Scientist: The target is a hemerythrin-like domain-containing protein from Bacillota: MEVLETLLENSREMLKMVKKLGDISEELTEETLPKYGPLLGEVAKFLADKAINHLANEEAAFFPVLGAALGKNDLIPTLLKEHREIYQAFNSFIRGVKEESPADIAAAVVKIVRLLPSHLKHEADELYPQAKEKLDKEDWEEIKKRLRA

The starting minibinder is: MSLREIAERFLESMIKQFDRIIPAYEKYYDDDDDDEVNDQLRFLRDMRDLVKSALKNLRAEERRER

Predicted structure:
């Protein structure tokens, strides 16, 4: 339960950052890019520190333990495909930042704004309820152990 | 933070996280024929290689400008 509360709080923080990113992308041009540099930095730091970590924690700890409890299932493969798409969108975002290309940044942001909120909702609606139903005390302790690793 | 520093930090974080999760998938590979695990592992390795190359290029550009 403590793990799920942390995951849900991370989701709320990510949604707030995605909104900020979407607002910026609508106004990015060669002329405005310097104005938005600090905010782009804030968002990028958050994505690097929190969003990637959230996805990685799921893959390193949460998905393996839940997958063993579920056996054959369609849920985890679907979420992994969503993770791949999100990682690709993050890579596109940082390429745009590196190239100082407002158009490339905005294109990547469109993908992030579409993909990440939908993915987080999918987890809240299906992944977390199944974890609450299927995982026992030892499973949650194993997840915590892997998160500390 | 400059756009270059932003990009460098992001790339380093991606590498750090992929270095953490790839060994986890390699451990589960002994259960073998899970096509989804194999697909994800291949993706993560490919993405880590792309990100490492991007970081190397970024640092080389920085040295050239100095």

Colleague: All structures and outcomes here are computed predictions, with no binding measured.

Scientist: Which direction does predicted affinity move with F43D and L44I in the binder?

Colleague: Sharply downward. In the parent, our best design so far, both helix 2 residues touch target Y87, and F43 also meets target R84 and Q88. The variant cannot be placed reliably, so its contacts offer no explanation.

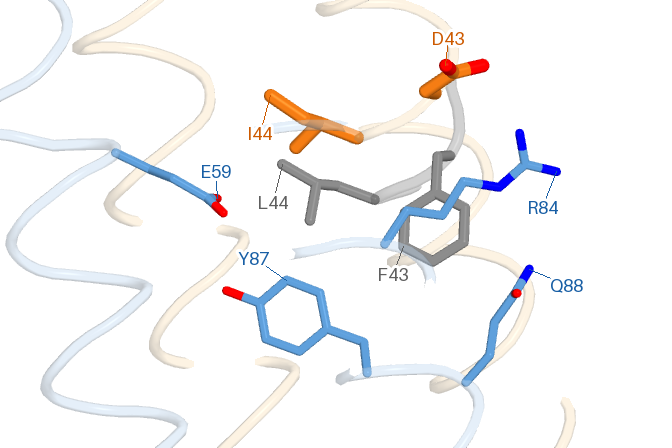
F43D and L44I near target R84, Y87 and Q88, with old side chains gray, new ones orange and target residues blue. The close-ups each come from a single predicted structure, whose polar contacts are dashed; some don't hold up in repeat predictions, and the text doesn't count them.

Scientist: Do I21V and M47I leave binding intact?

Colleague: No, they impair predicted binding. On helix 1, V21 keeps isoleucine's contact with target A56. On helix 2, position 47 trades target Q88 and N91 for Y87. Either change could be responsible, and neither is kept.

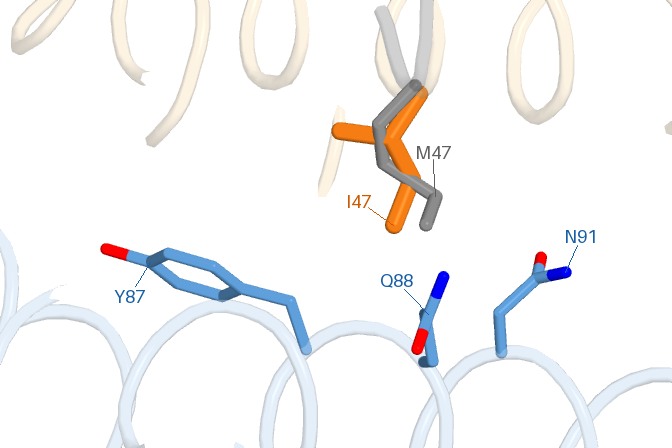
M47I beside target Y87, Q88 and N91.

Scientist: Say whether Y28L raises binding.

Colleague: It doesn't; predicted binding is flat, so the parent stays. This helix 1 side chain leaves target R146 for P64, whose nonpolar ring suits leucine. One contact may simply compensate for the other.

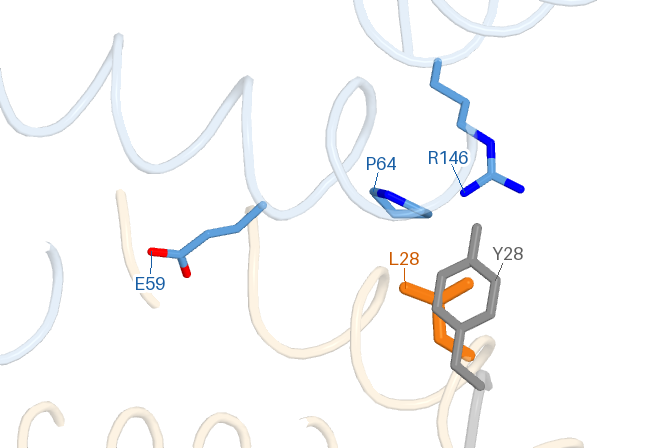
Y28L with target P64 and R146.

Scientist: Weaker or stronger with Q40N?

Colleague: Weaker, by prediction. Q40 on helix 2 hydrogen-bonds to target E59 and R84. Asparagine keeps only the R84 bond, and binder Y25 also loses its bond to E59. Being a carbon shorter, asparagine probably cannot span both partners.

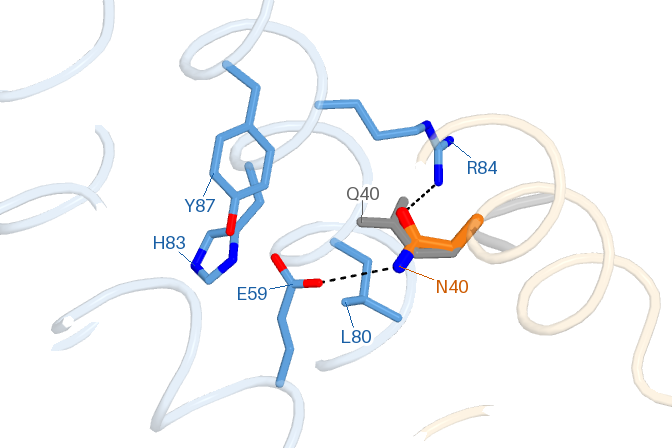
Q40N among target E59, L80 and R84.

Scientist: Should I expect R9E with E61R to boost binding?

Colleague: No, expect about the same, and neither is kept. Binder R9 sits near the like-charged target K45, whereas E9 rests against it. Binder position 61 swaps a salt bridge with target K98 for a hydrogen bond to its backbone. The effects may cancel, or both may be small.

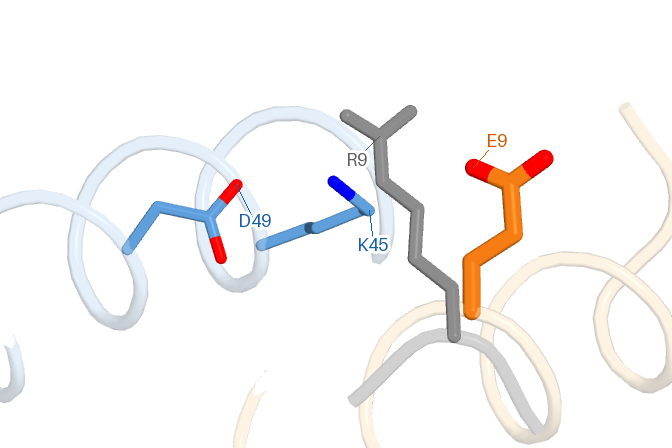
R9E near target K45 and D49.

Scientist: Which way does affinity go with R20N?

Colleague: Nowhere much in the prediction, so R20 stays. The arginine hydrogen-bonds from helix 1 to target N57, while asparagine finds no lasting partner. That bond seems to contribute little.

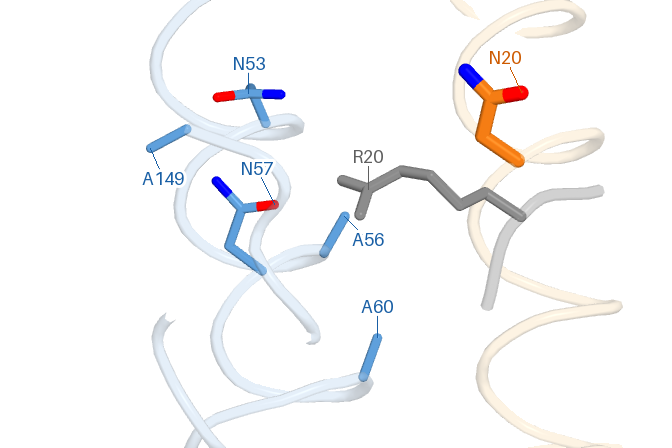
R20N with target N53, A56 and N57.

Scientist: Does binding survive A7D with F10I?

Colleague: No, predicted binding suffers badly. F10 on helix 1 nestles among target A44, L47, A48, I52, F90, F93 and I94, while I10 meets K45 and F46 instead. Binder position 7 leaves target I94 and K98, forming a salt bridge with K45 but approaching the negative E42. Vacating that hydrophobic patch is a plausible cost, though the changes aren't separated.

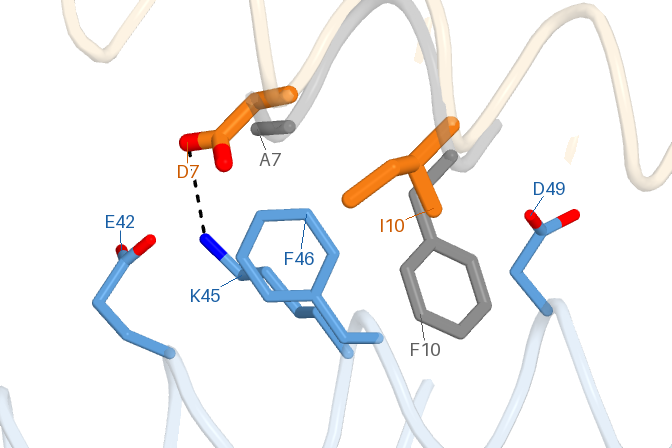
F10I and A7D near target E42, K45 and F46, with the old binder laid onto the new pose.

Scientist: Tell me whether Y28F with L44M raises binding.

Colleague: It doesn't; it lowers predicted binding. Binder F28 still lies against target R146, but M44 gives up leucine's contact with target Y87 and only grazes E59. Binder Y25 loses its hydrogen bond to E59 too. That hints at position 44 without isolating it.

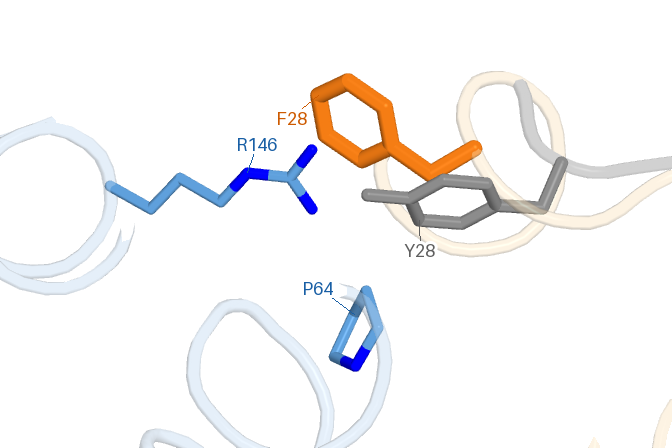
Y28F beside target P64 and R146.

Scientist: Is the variant with F10Y and F18Y weaker or stronger?

Colleague: Much weaker, as modelled. Binder position 18 still touches target Y87, but Y10 retains only A48 and I94 from the target's hydrophobic patch. Burying a hydroxyl there is probably unfavorable, although F18Y may contribute.

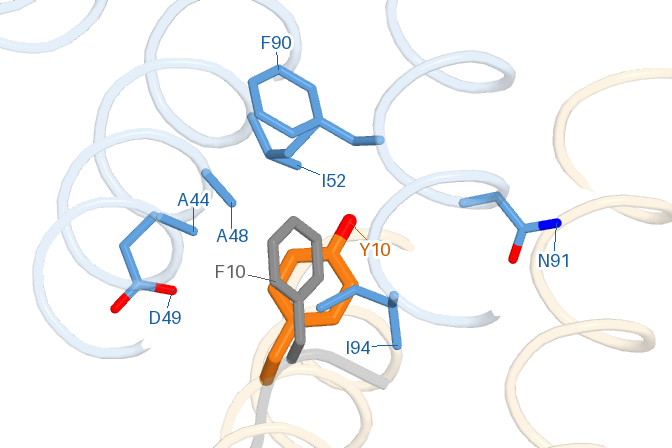
F10Y among target A48, I52, F90 and I94.

Scientist: Should I expect a boost from F43D alone?

Colleague: No, expect a steep decline. Aspartate forms a salt bridge with target R84 but loses the ring's contacts with target Y87 and Q88. A charge pair apparently cannot replace that broad packing surface.

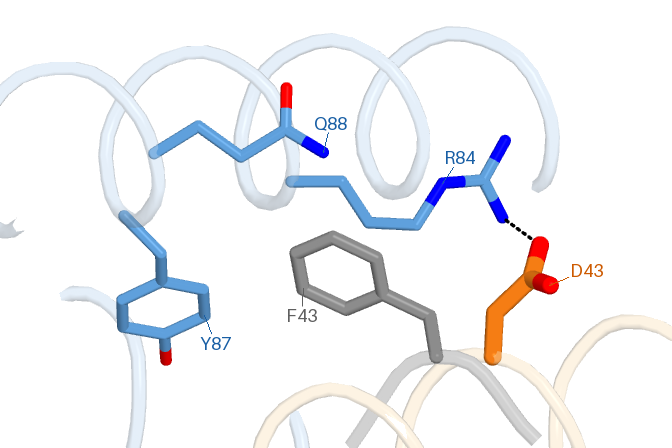
F43D with target R84, Y87 and Q88.

Scientist: Where does affinity move with Q40E and F43W?

Colleague: Far downward, in the prediction. Binder W43 keeps phenylalanine's partners. Binder E40 forms a salt bridge with target R84, but replaces glutamine's hydrogen bond to target E59 with a close approach of negative charges, which probably repel.

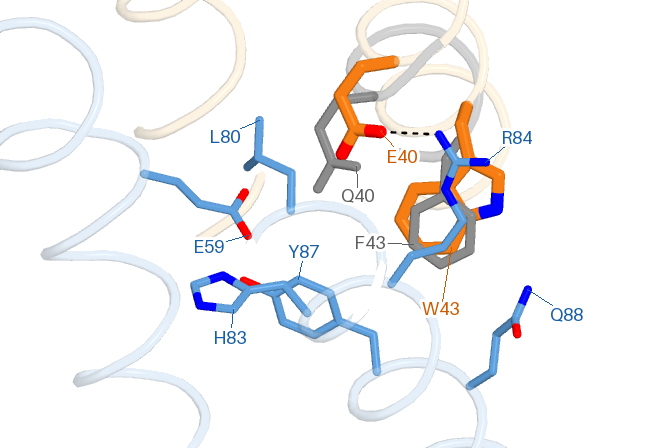
Q40E and F43W near target E59, R84 and Y87.

Scientist: Does F43W by itself leave binding intact?

Colleague: Yes, and it improves predicted binding, so this variant becomes the parent. Tryptophan meets the same target R84, Y87 and Q88, perhaps covering them more fully, and binder M14 now reaches Y87 too. This points to Q40E as the cause of the previous decline.

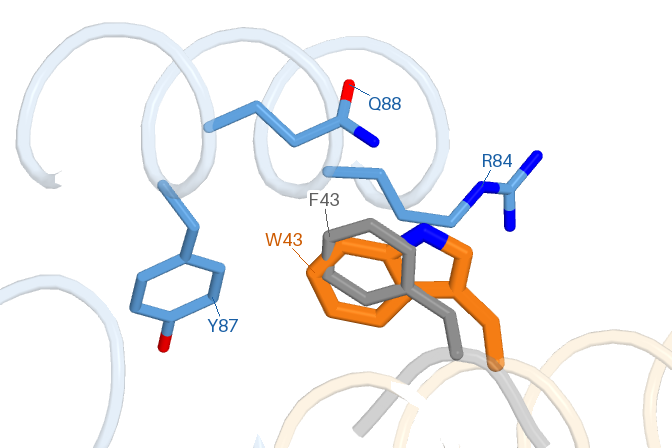
F43W beside target R84, Y87 and Q88.

Scientist: Say whether L3P raises binding over this new parent.

Colleague: It doesn't; computed binding is level, and L3 stays. Proline keeps the contact with target E100 and exchanges V97 for K98. It is probably tolerated because it sits at the start of helix 1, where proline disrupts little.

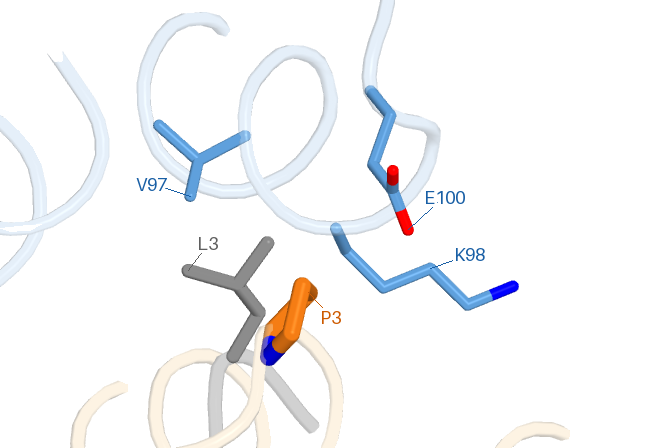
L3P near target V97, K98 and E100.

Scientist: Weaker or stronger with I21R?

Colleague: Far weaker, by prediction. Binder I21 sits against target A56 and E59, and with arginine no dependable arrangement emerges. I can only infer that a long, charged side chain fits poorly here, despite the nearby glutamate.

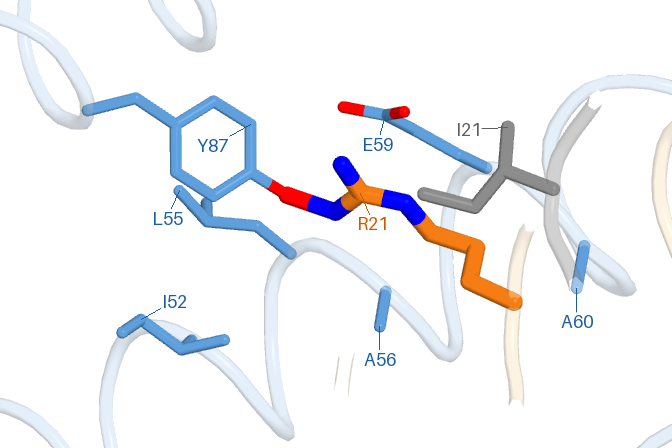
I21R among target A56, E59 and A60.

Scientist: Should I expect Q17T with W43D to help?

Colleague: No, expect a large drop. Q17 on helix 1 touches target I52 and A56 and hydrogen-bonds to N53, while W43 covers target R84, Y87 and Q88. The variant's placement is too uncertain to read. Aspartate at 43 is already costly alone, so threonine's share is unknown.

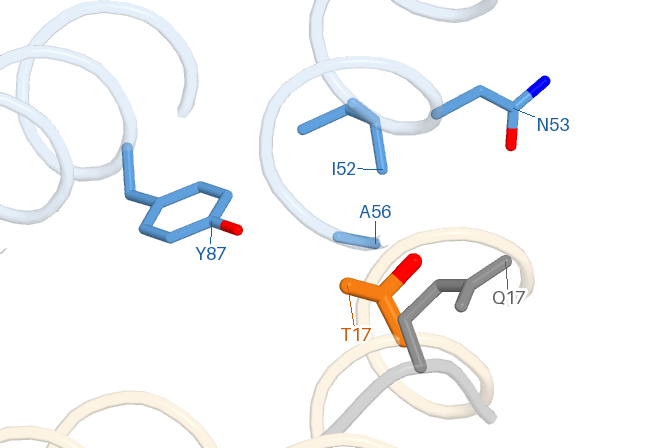
Q17T with target I52, N53 and A56.

Scientist: Which direction does affinity take with Y25F and W43Y?

Colleague: Steeply downward, as computed. Binder position 25 moves from target L80 to E59. Binder Y43 keeps tryptophan's partners and adds a hydrogen bond to the backbone of target R84. Helix 1 contacts also rearrange, but none of this clearly explains so large a loss.

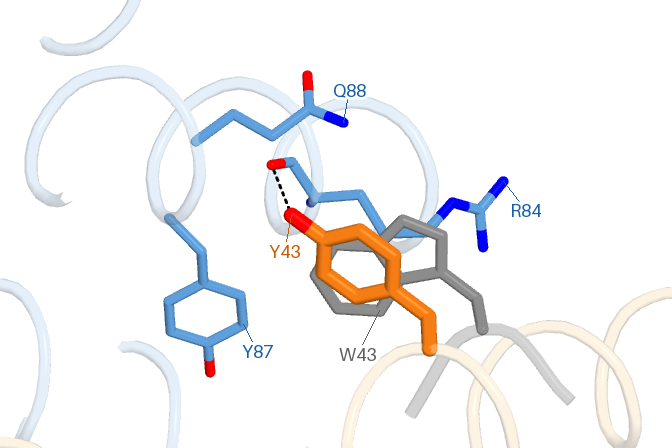
W43Y beside target R84, Y87 and Q88.

Scientist: Does I21L leave binding intact?

Colleague: Yes, essentially untouched in the prediction, so the parent stays. Leucine keeps target A56 and E59 and adds A60, while binder Y25 gains a hydrogen bond to the E59 backbone. These extra contacts bring no clear benefit.

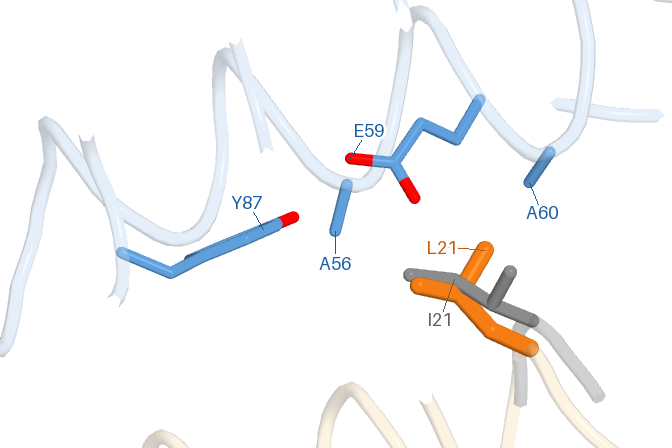
I21L with target A56, E59 and A60.

Scientist: Tell me whether Q17I with Y28L raises binding.

Colleague: It doesn't; predicted binding falls greatly. Binder I17 keeps target I52 but loses A56 and the hydrogen bond to N53. Position 28 moves from target R146 to P64, and the whole binder shifts. Since Y28L is neutral in the starting design, losing glutamine's polar anchor is the likelier cause.

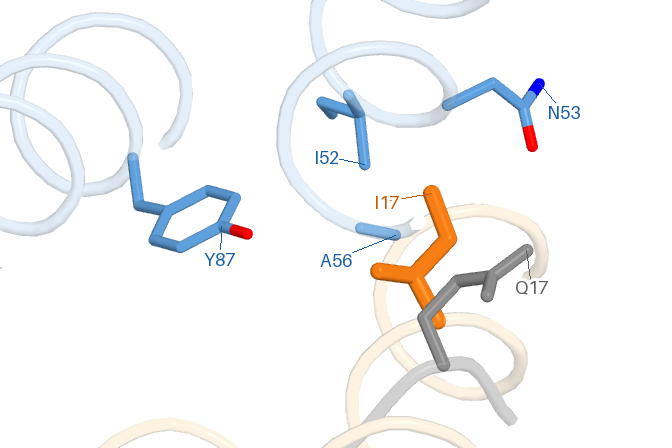
Q17I near target I52, N53 and A56.

Scientist: Weaker or stronger with I21L and Y28L together?

Colleague: Stronger, by prediction, and both are kept. Binder L21 adds target A60 to A56 and E59, L28 trades target R146 for P64, and binder Y25 rests on E59 and bonds to its backbone. Each change is neutral alone, though Y28L only has that comparison in the starting design. Together they may seat this stretch of helix 1 better.

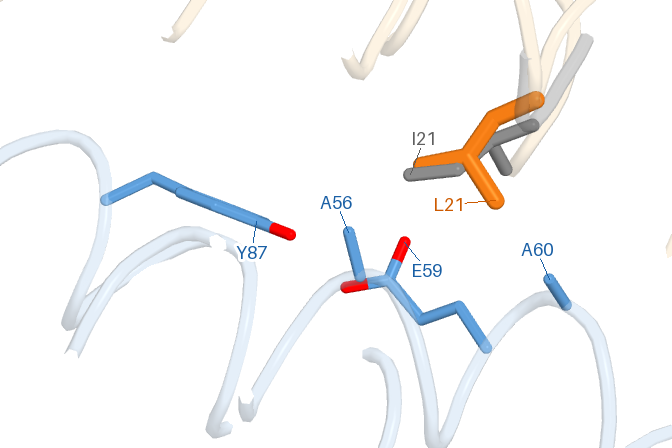
I21L among target A56, E59, A60 and Y87.

Scientist: Which design is best overall?

Colleague: The one carrying I21L, Y28L and F43W, which has a confidently modelled interface and is predicted to bind far better than the start: MSLREIAERFLESMIKQFDRLIPAYEKLYDDDDDDEVNDQLRWLRDMRDLVKSALKNLRAEERRER

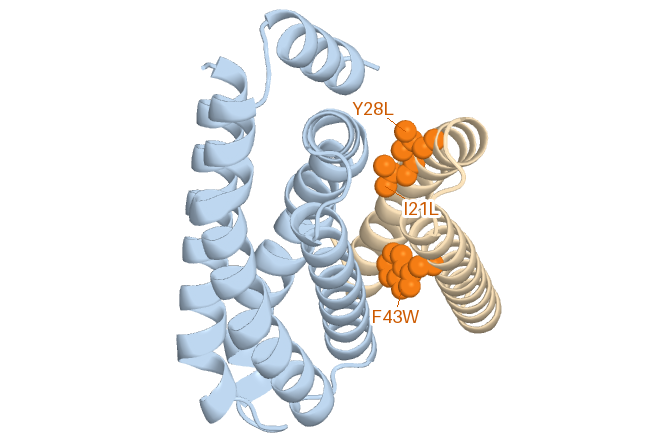
The whole final complex, with the target pale blue, the binder pale orange and side chains that differ from the start as orange spheres.

Scientist: What does this target want from a binder?

Colleague: The predictions favor two aromatic anchors: phenylalanine at binder position 10, in the hydrophobic patch around target I52, F90 and I94, and tryptophan at 43, across target R84, Y87 and Q88. They favor glutamine at binder 40, long enough to bond with target E59 and R84, and probably at 17, bonding with target N53. Paired leucines at binder 21 and 28 suit the target surface from A56 to P64. Binder positions 3 and 20 look more forgiving, as may 9 and 61.

They disfavor aspartate at binder 43 and glutamate at 40, even though each can form a salt bridge, along with asparagine at 40 and arginine at 21. Replacing binder A7, F10, Q17, F18, Y25, L44 or M47, or putting tyrosine at 43, also looks risky, though that evidence comes only from paired changes.